Biochemist: A phenylalanine sits on the strand that YigI, a bacterial acyl-CoA thioesterase, offers to our 78-residue minibinder.

The target is MNPPQTLPPYAHLLGCTIERTPDGVPELILPFADDVIGRPGFLHGGAIAGLLEVAAIAMLAHGLEEEGGGRIKPVTVTVDFMRGGRDHTTRAAARIVRLGRRIANVEAIAWQDDRDRPIAAARMTYRISRPEPVLSE

The starting binder is DDDDDSLEVVATVEIIYDEDGNPLYVRVTFVFYYDEYFEENFDVDDDTEYIFELIWEYFNEIEDLFDYFVPEKFSYRR

This is the structural model for those sequences.
Amino acid sequence: MNPPQTLPPYAHLLGCTIERTPDGVPELILPFADDVIGRPGFLHGGAIAGLLEVAAIAMLAHGLEEEGGGRIKPVTVTVDFMRGGRDHTTRAAARIVRLGRRIANVEAIAWQDDRDRPIAAARMTYRISRPEPVLSE
Amino acid sequence: DDDDDSLEVVATVEIIYDEDGNPLYVRVTFVFYYDEYFEENFDVDDDTEYIFELIWEYFNEIEDLFDYFVPEKFSYRR
């Protein structure tokens, strides 16, 4: 079982890294590299989708830390690809729209040069399995 | 049910158009279905790699939609 703060294993296959604000809010960084290219000069759609997913999971894991963590499973992920990703570094960040007991809704955006003009945006529904709060550990 | 560790991912794709009929963006939706056993035994370390590979292959199949809808070719004007 993964530690709550660790990125999912496929994040390293993408080659993304994480930066955090002083409050611990994550921002994911994906360098432009050969193994994430789709068509020449453009990021693969799967790389963009994967980056958004990692950002959303990282943000949800961050939000769950105050509640003792939890296991996160995707239920639904919807991605809108608004513009192609060029040969620049791509960043992604997410926000928790709702954090319920067993269900969370998260939104994420990916951008390159201008966060106000994202290349893609996503909406996710996650299922959360929380540790028992008592002695059962 | 003959696979107690199965995970299904159903993907759909659509093109969203503006009022003039021009493509605005491509929307892809993934829905994840966990069987009863897998619901309790999903392991991010092992199973997420499998999910990533399925998603990557799906995007290879729909790659042509992104050419039709690569906004930086058509609408990046700053």

How do they meet?

Structural biologist: That is target F81. The binder's second strand pairs with target V75 through F81, while its second helix runs past target G45, G46 and Y10. All structures and binding effects here are computed, not measured.

Biochemist: Take E63->D/F66->Y in that helix, where E63 salt-bridges target R39 and F66 rests on target F81. Is its predicted binding weaker than the starting design's?

Structural biologist: No, comparable binding is predicted. D63 only grazes R39, while Y66 keeps F81 and adds target G45. The salt bridge seems dispensable in this combination. The starting design remains the current lead.

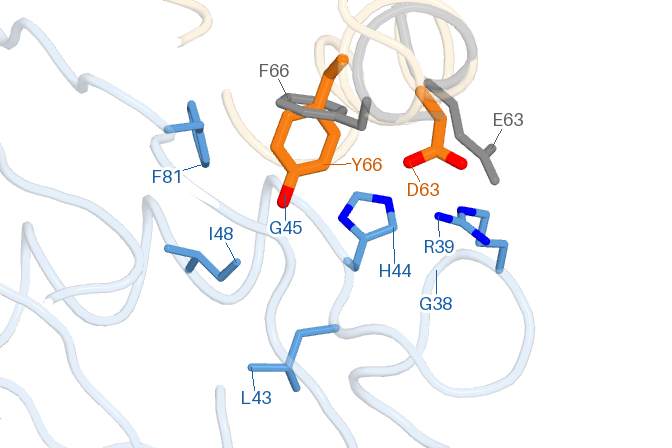
F66->Y/E63->D near target R39, G45 and F81, with old side chains gray, new ones orange and target residues blue. In every panel, a dashed line is a polar contact in that particular model; the text goes by what most predictions agree on, which may be fewer bonds.

Biochemist: E39, in the first helix, salt-bridges target K73 and R127, and its backbone hydrogen-bonds to K73. V44 brushes target I72. Should E39->M/V44->I change predicted binding?

Structural biologist: It is predicted to stay intact. M39 keeps the backbone bond and lies against both basic side chains, so packing may replace charge pairing. I44 makes only glancing contacts.

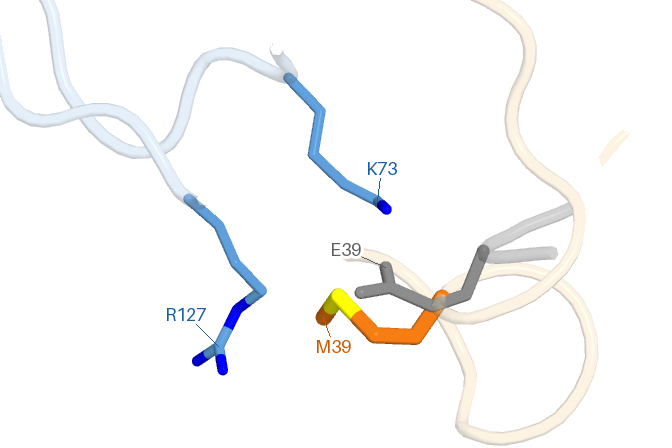
E39->M beside target K73 and R127.

Biochemist: And E39->M/D45->S, where D45 leans on target P9? Is it modelled as tighter or looser?

Structural biologist: Neither, in the prediction. M39 retains the backbone bond and packs against R127, while S45 scarcely reaches P9. New hydrogen bonds from binder E40 and D43 may compensate.

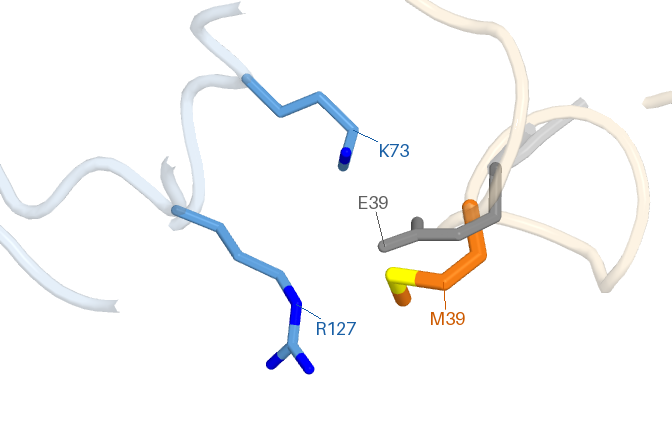
E39->M with target K73 and R127.

Biochemist: F59, in the second helix, covers target G45, G46, A49 and F81. Is F59->M expected to weaken binding?

Structural biologist: No, better binding is predicted, and this becomes the current lead. M59 keeps all but A49, and binder F30 now packs against target V77. Glycines leave the target's backbone exposed, and flexible methionine may settle against it more easily than a rigid ring.

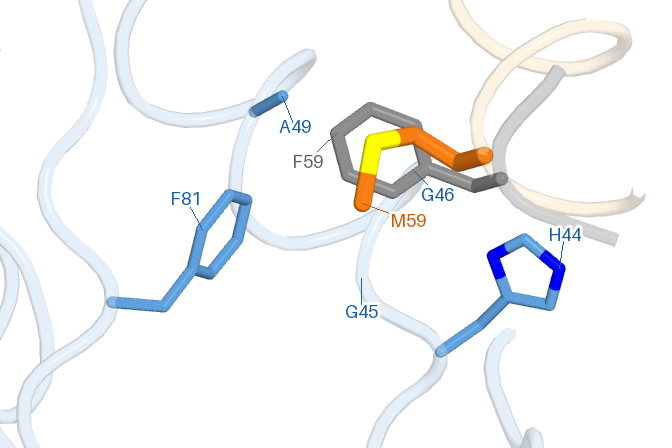
F59->M among target H44, G45, G46, A49 and F81.

Biochemist: Further along, D67 salt-bridges target R39. Does D67->K leave computed binding intact, or change it?

Structural biologist: Predicted binding holds. K67 hardly meets R39, so that ion pair probably contributes little.

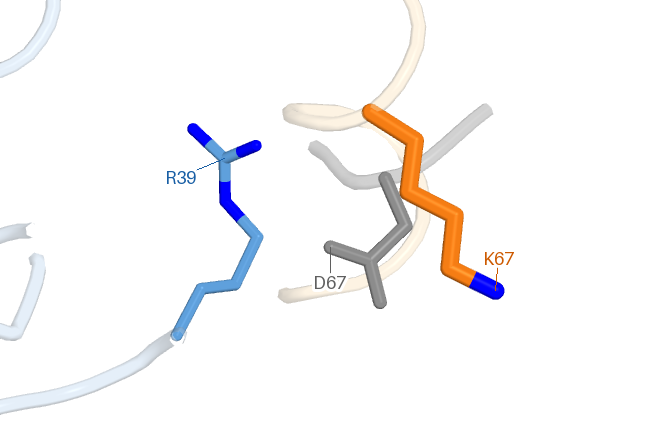
D67->K beside target R39.

Biochemist: Back to E39 and its bonds with target K73 and R127. Is E39->A predicted to be tighter or looser?

Structural biologist: Looser, as modelled. A39 loses the salt bridges and backbone bond, barely reaching K73. Since the methionine mutants held up, reach seems to matter more here than charge.

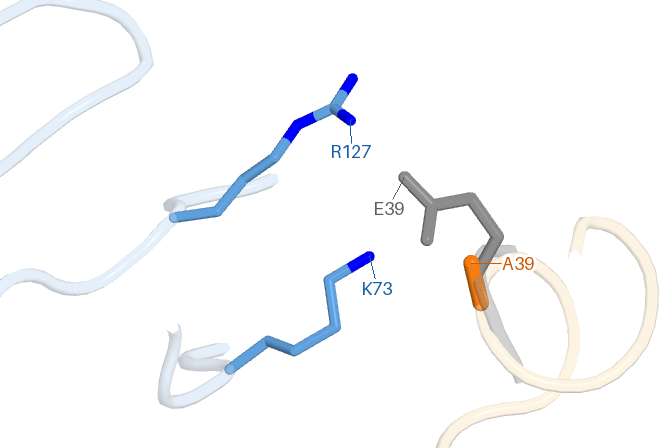
E39->A beside target K73 and R127.

Biochemist: M59 lies on target G45, G46 and F81. Is M59->Q predicted to bind less well?

Structural biologist: Yes, much weaker binding is predicted. Q59 leaves that patch for target H44. Glutamine is about methionine's size, but its amide is costly to bury, so the site apparently wants a nonpolar group.

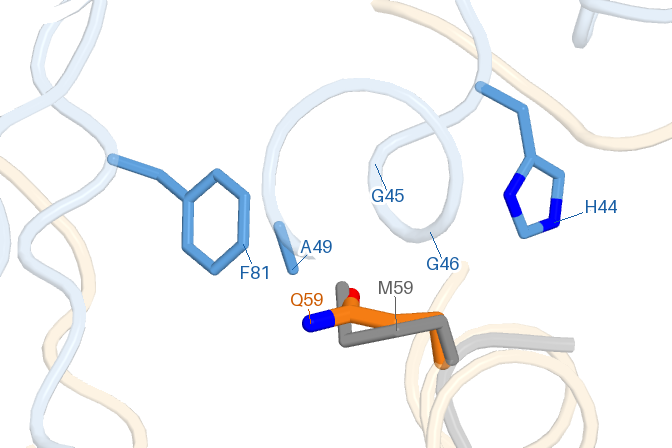
M59->Q among target H44, G45, G46, A49 and F81.

Biochemist: On the pairing strand, F32 contacts target P74 and bonds to the backbone of target V75. Y76, in a loop, skims target M82 and R83. What does F32->I/Y76->F do?

Structural biologist: It improves predicted binding, and both mutations enter the current lead. I32 keeps the backbone bond and packs against both P74 and V75, while F76 has no lasting contact. Beta-branched isoleucine suits a strand, a plausible explanation, but neither mutation is examined alone.

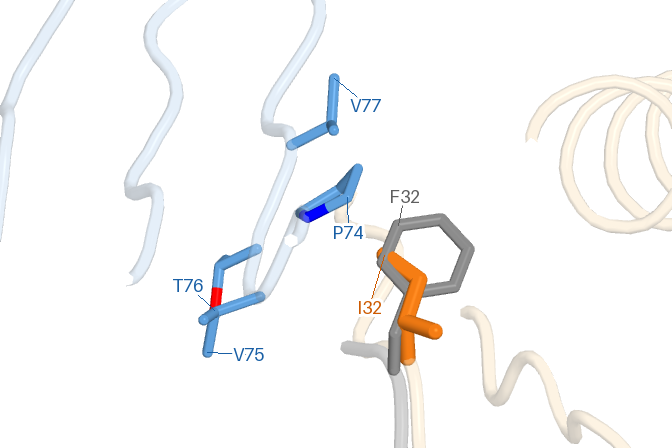
F32->I beside target P74, V75, T76 and V77.

Biochemist: D3, in a loop, has no consistent target contact. Is D3->P expected to be tighter or looser?

Structural biologist: Neither; computed affinity is similar. P3 also stays clear. Binder F74 gains contacts with target R83 and G84, without evident benefit.

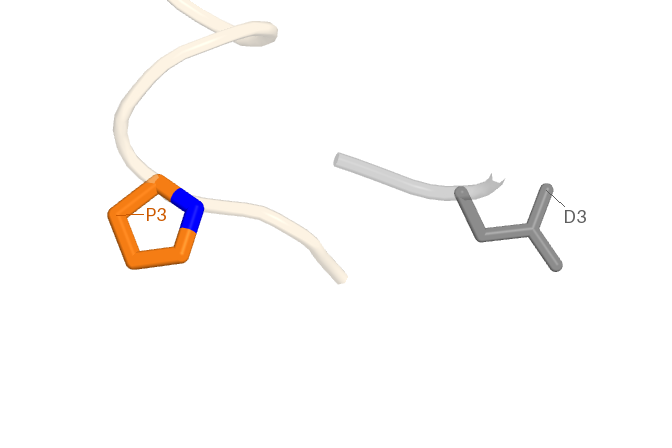
D3->P, with the old binder laid onto the new pose and no target residue close enough to draw.

Biochemist: The binder's own K73, also in a loop, grazes target R86. Would K73->D weaken predicted binding?

Structural biologist: No, comparable binding is expected. D73 forms no stable contact, so an opposite charge seems to gain nothing here.

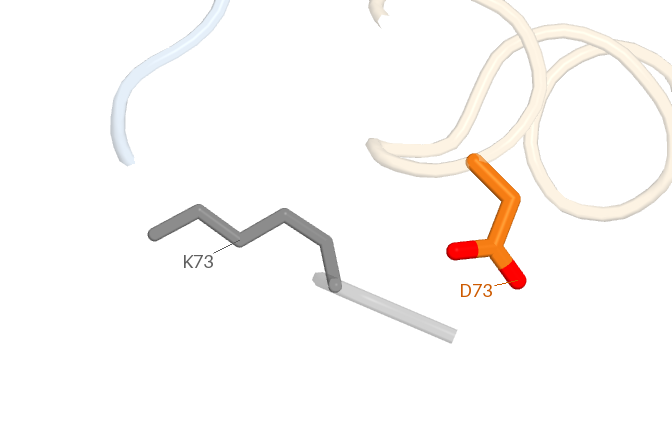
Binder K73->D, with the old binder laid onto the new pose and no target residue within drawing range.

Biochemist: I51, in the second helix, presses on target P74. Does I51->N leave modelled binding intact?

Structural biologist: It changes the prediction for the worse. N51 hydrogen-bonds to target E53 but gives up P74. The polar bond probably cannot repay the lost hydrophobic packing.

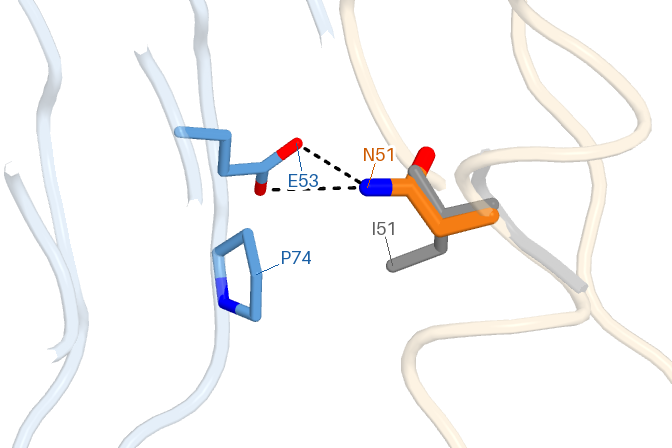
I51->N with target E53 and P74.

Biochemist: On the strand, Y25 lies against target D80 and M82, and V26 pairs with the backbone of target F81. Which way does Y25->F/V26->I go?

Structural biologist: Predicted affinity matches the current lead's. Those contacts all persist, suggesting that the hydroxyl is unnecessary and that either branched residue supports pairing.

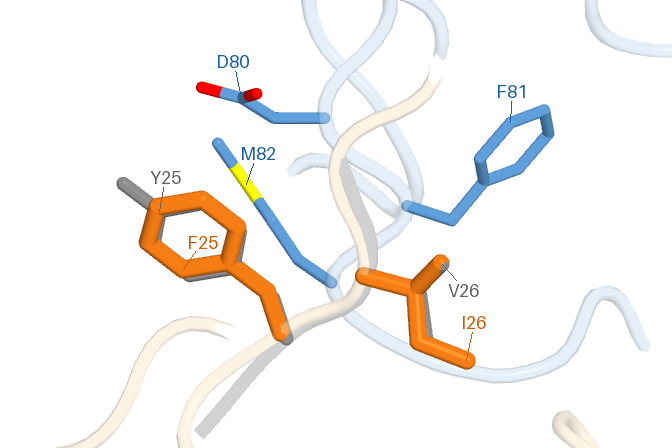
Y25->F/V26->I beside target D80, F81 and M82.

Biochemist: In the second helix, I55 lightly touches target A49 and E53, and N60 hydrogen-bonds to target H44. Is I55->K/N60->T expected to bind less well?

Structural biologist: Yes, far weaker binding is predicted. No reliable bound arrangement emerges, so its contacts cannot be interpreted. Lysine might put a charge where the helix needs hydrophobic packing, but this mutant cannot separate the two mutations.

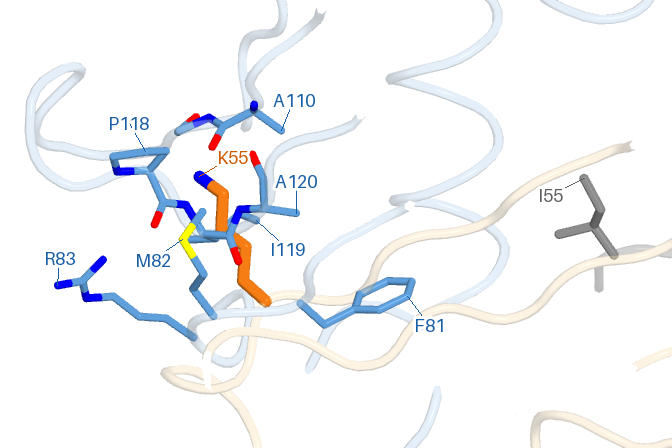
I55->K, with the mutant laid onto the earlier design's pose and target residues including F81, M82, R83 and W111 drawn.

Biochemist: Consider N60->T/F66->H, again altering the partners of target H44 and F81. Does predicted binding change?

Structural biologist: It is expected to hold. T60 keeps the H44 bond. H66 leaves F81, but binder F69 moves against it, perhaps compensating. Threonine's acceptability here points to I55->K as the likelier cause of the previous loss.

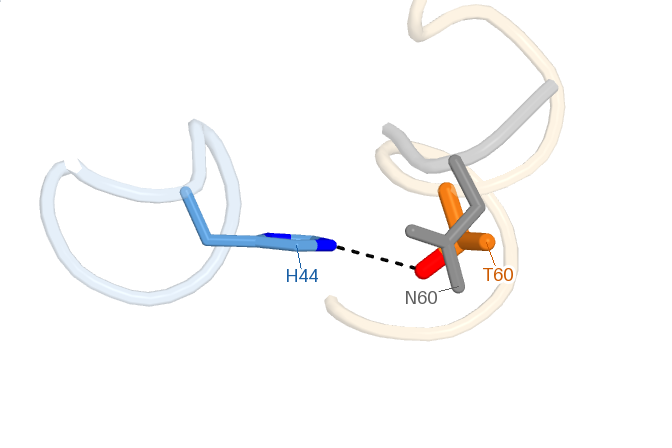
N60->T beside target H44.

Biochemist: E49, on the same helix, just brushes target Y10. Is E49->N modelled as tighter or looser?

Structural biologist: Neither, by prediction. N49 is equally peripheral, so the charge appears unimportant.

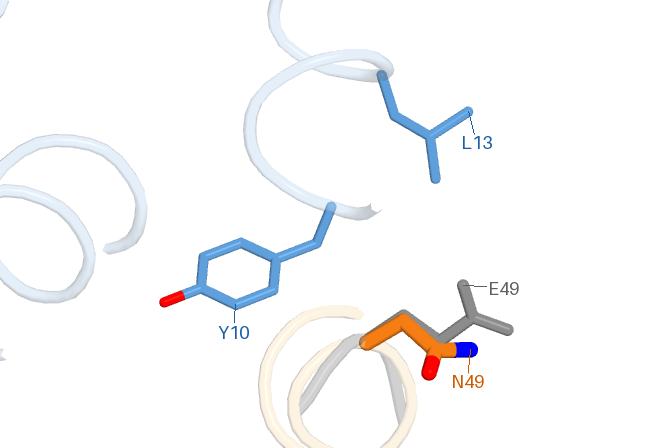
E49->N near target Y10 and L13.

Biochemist: In the current lead, F69 has no persistent target contact. Would F69->I weaken computed binding?

Structural biologist: No, similar binding is expected. I69 also stays off the target, presumably leaving the interface undisturbed.

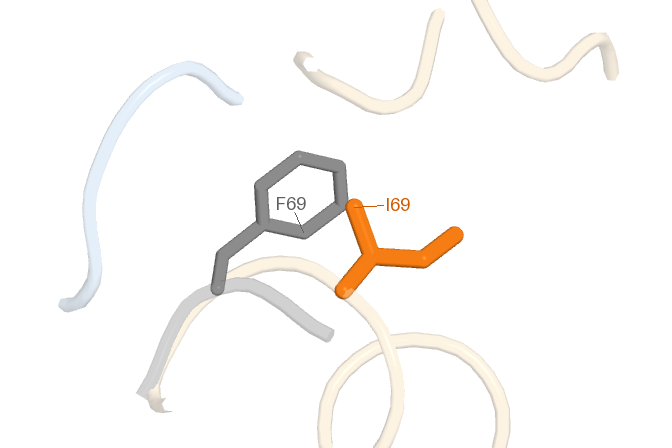
F69->I, with no target residue near enough to draw.

Biochemist: Which design comes out best overall?

Structural biologist: The one carrying F32->I/F59->M/Y76->F. Its modelled interface is confident, and its predicted binding is far better than the starting design's.

Its sequence is DDDDDSLEVVATVEIIYDEDGNPLYVRVTFVIYYDEYFEENFDVDDDTEYIFELIWEYMNEIEDLFDYFVPEKFSFRR

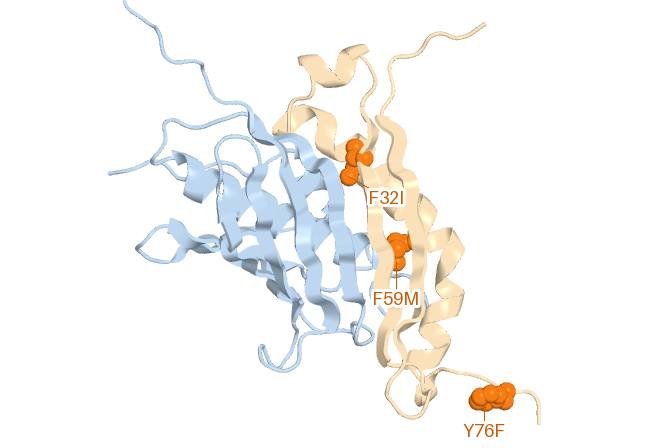
The final complex, with the target pale blue, the binder pale orange and side chains differing from the start as orange spheres.

Biochemist: So what does this target want from a binder?

Structural biologist: The predictions favor a strand whose residues 26, 28, 30 and 32 pair with the backbone of target F81, V79, V77 and V75, with isoleucine at 32 in company with F76. Beside it, they favor nonpolar helix side chains: methionine at 59 over the target's glycines and F81, isoleucine at 51 on target P74, and probably a hydrophobic residue at 55. Binder F52 on target L14 and W56 on target H44 complete that face, though neither is varied.

Position 39 appears to need a long side chain, glutamate or methionine, reaching toward target K73 and R127. The salt bridges to target R39 and the binder's outlying positions look negotiable. The predictions argue against shortening 39 to alanine, putting polar amides at 51 or 59 and, less certainly, placing a charge at 55.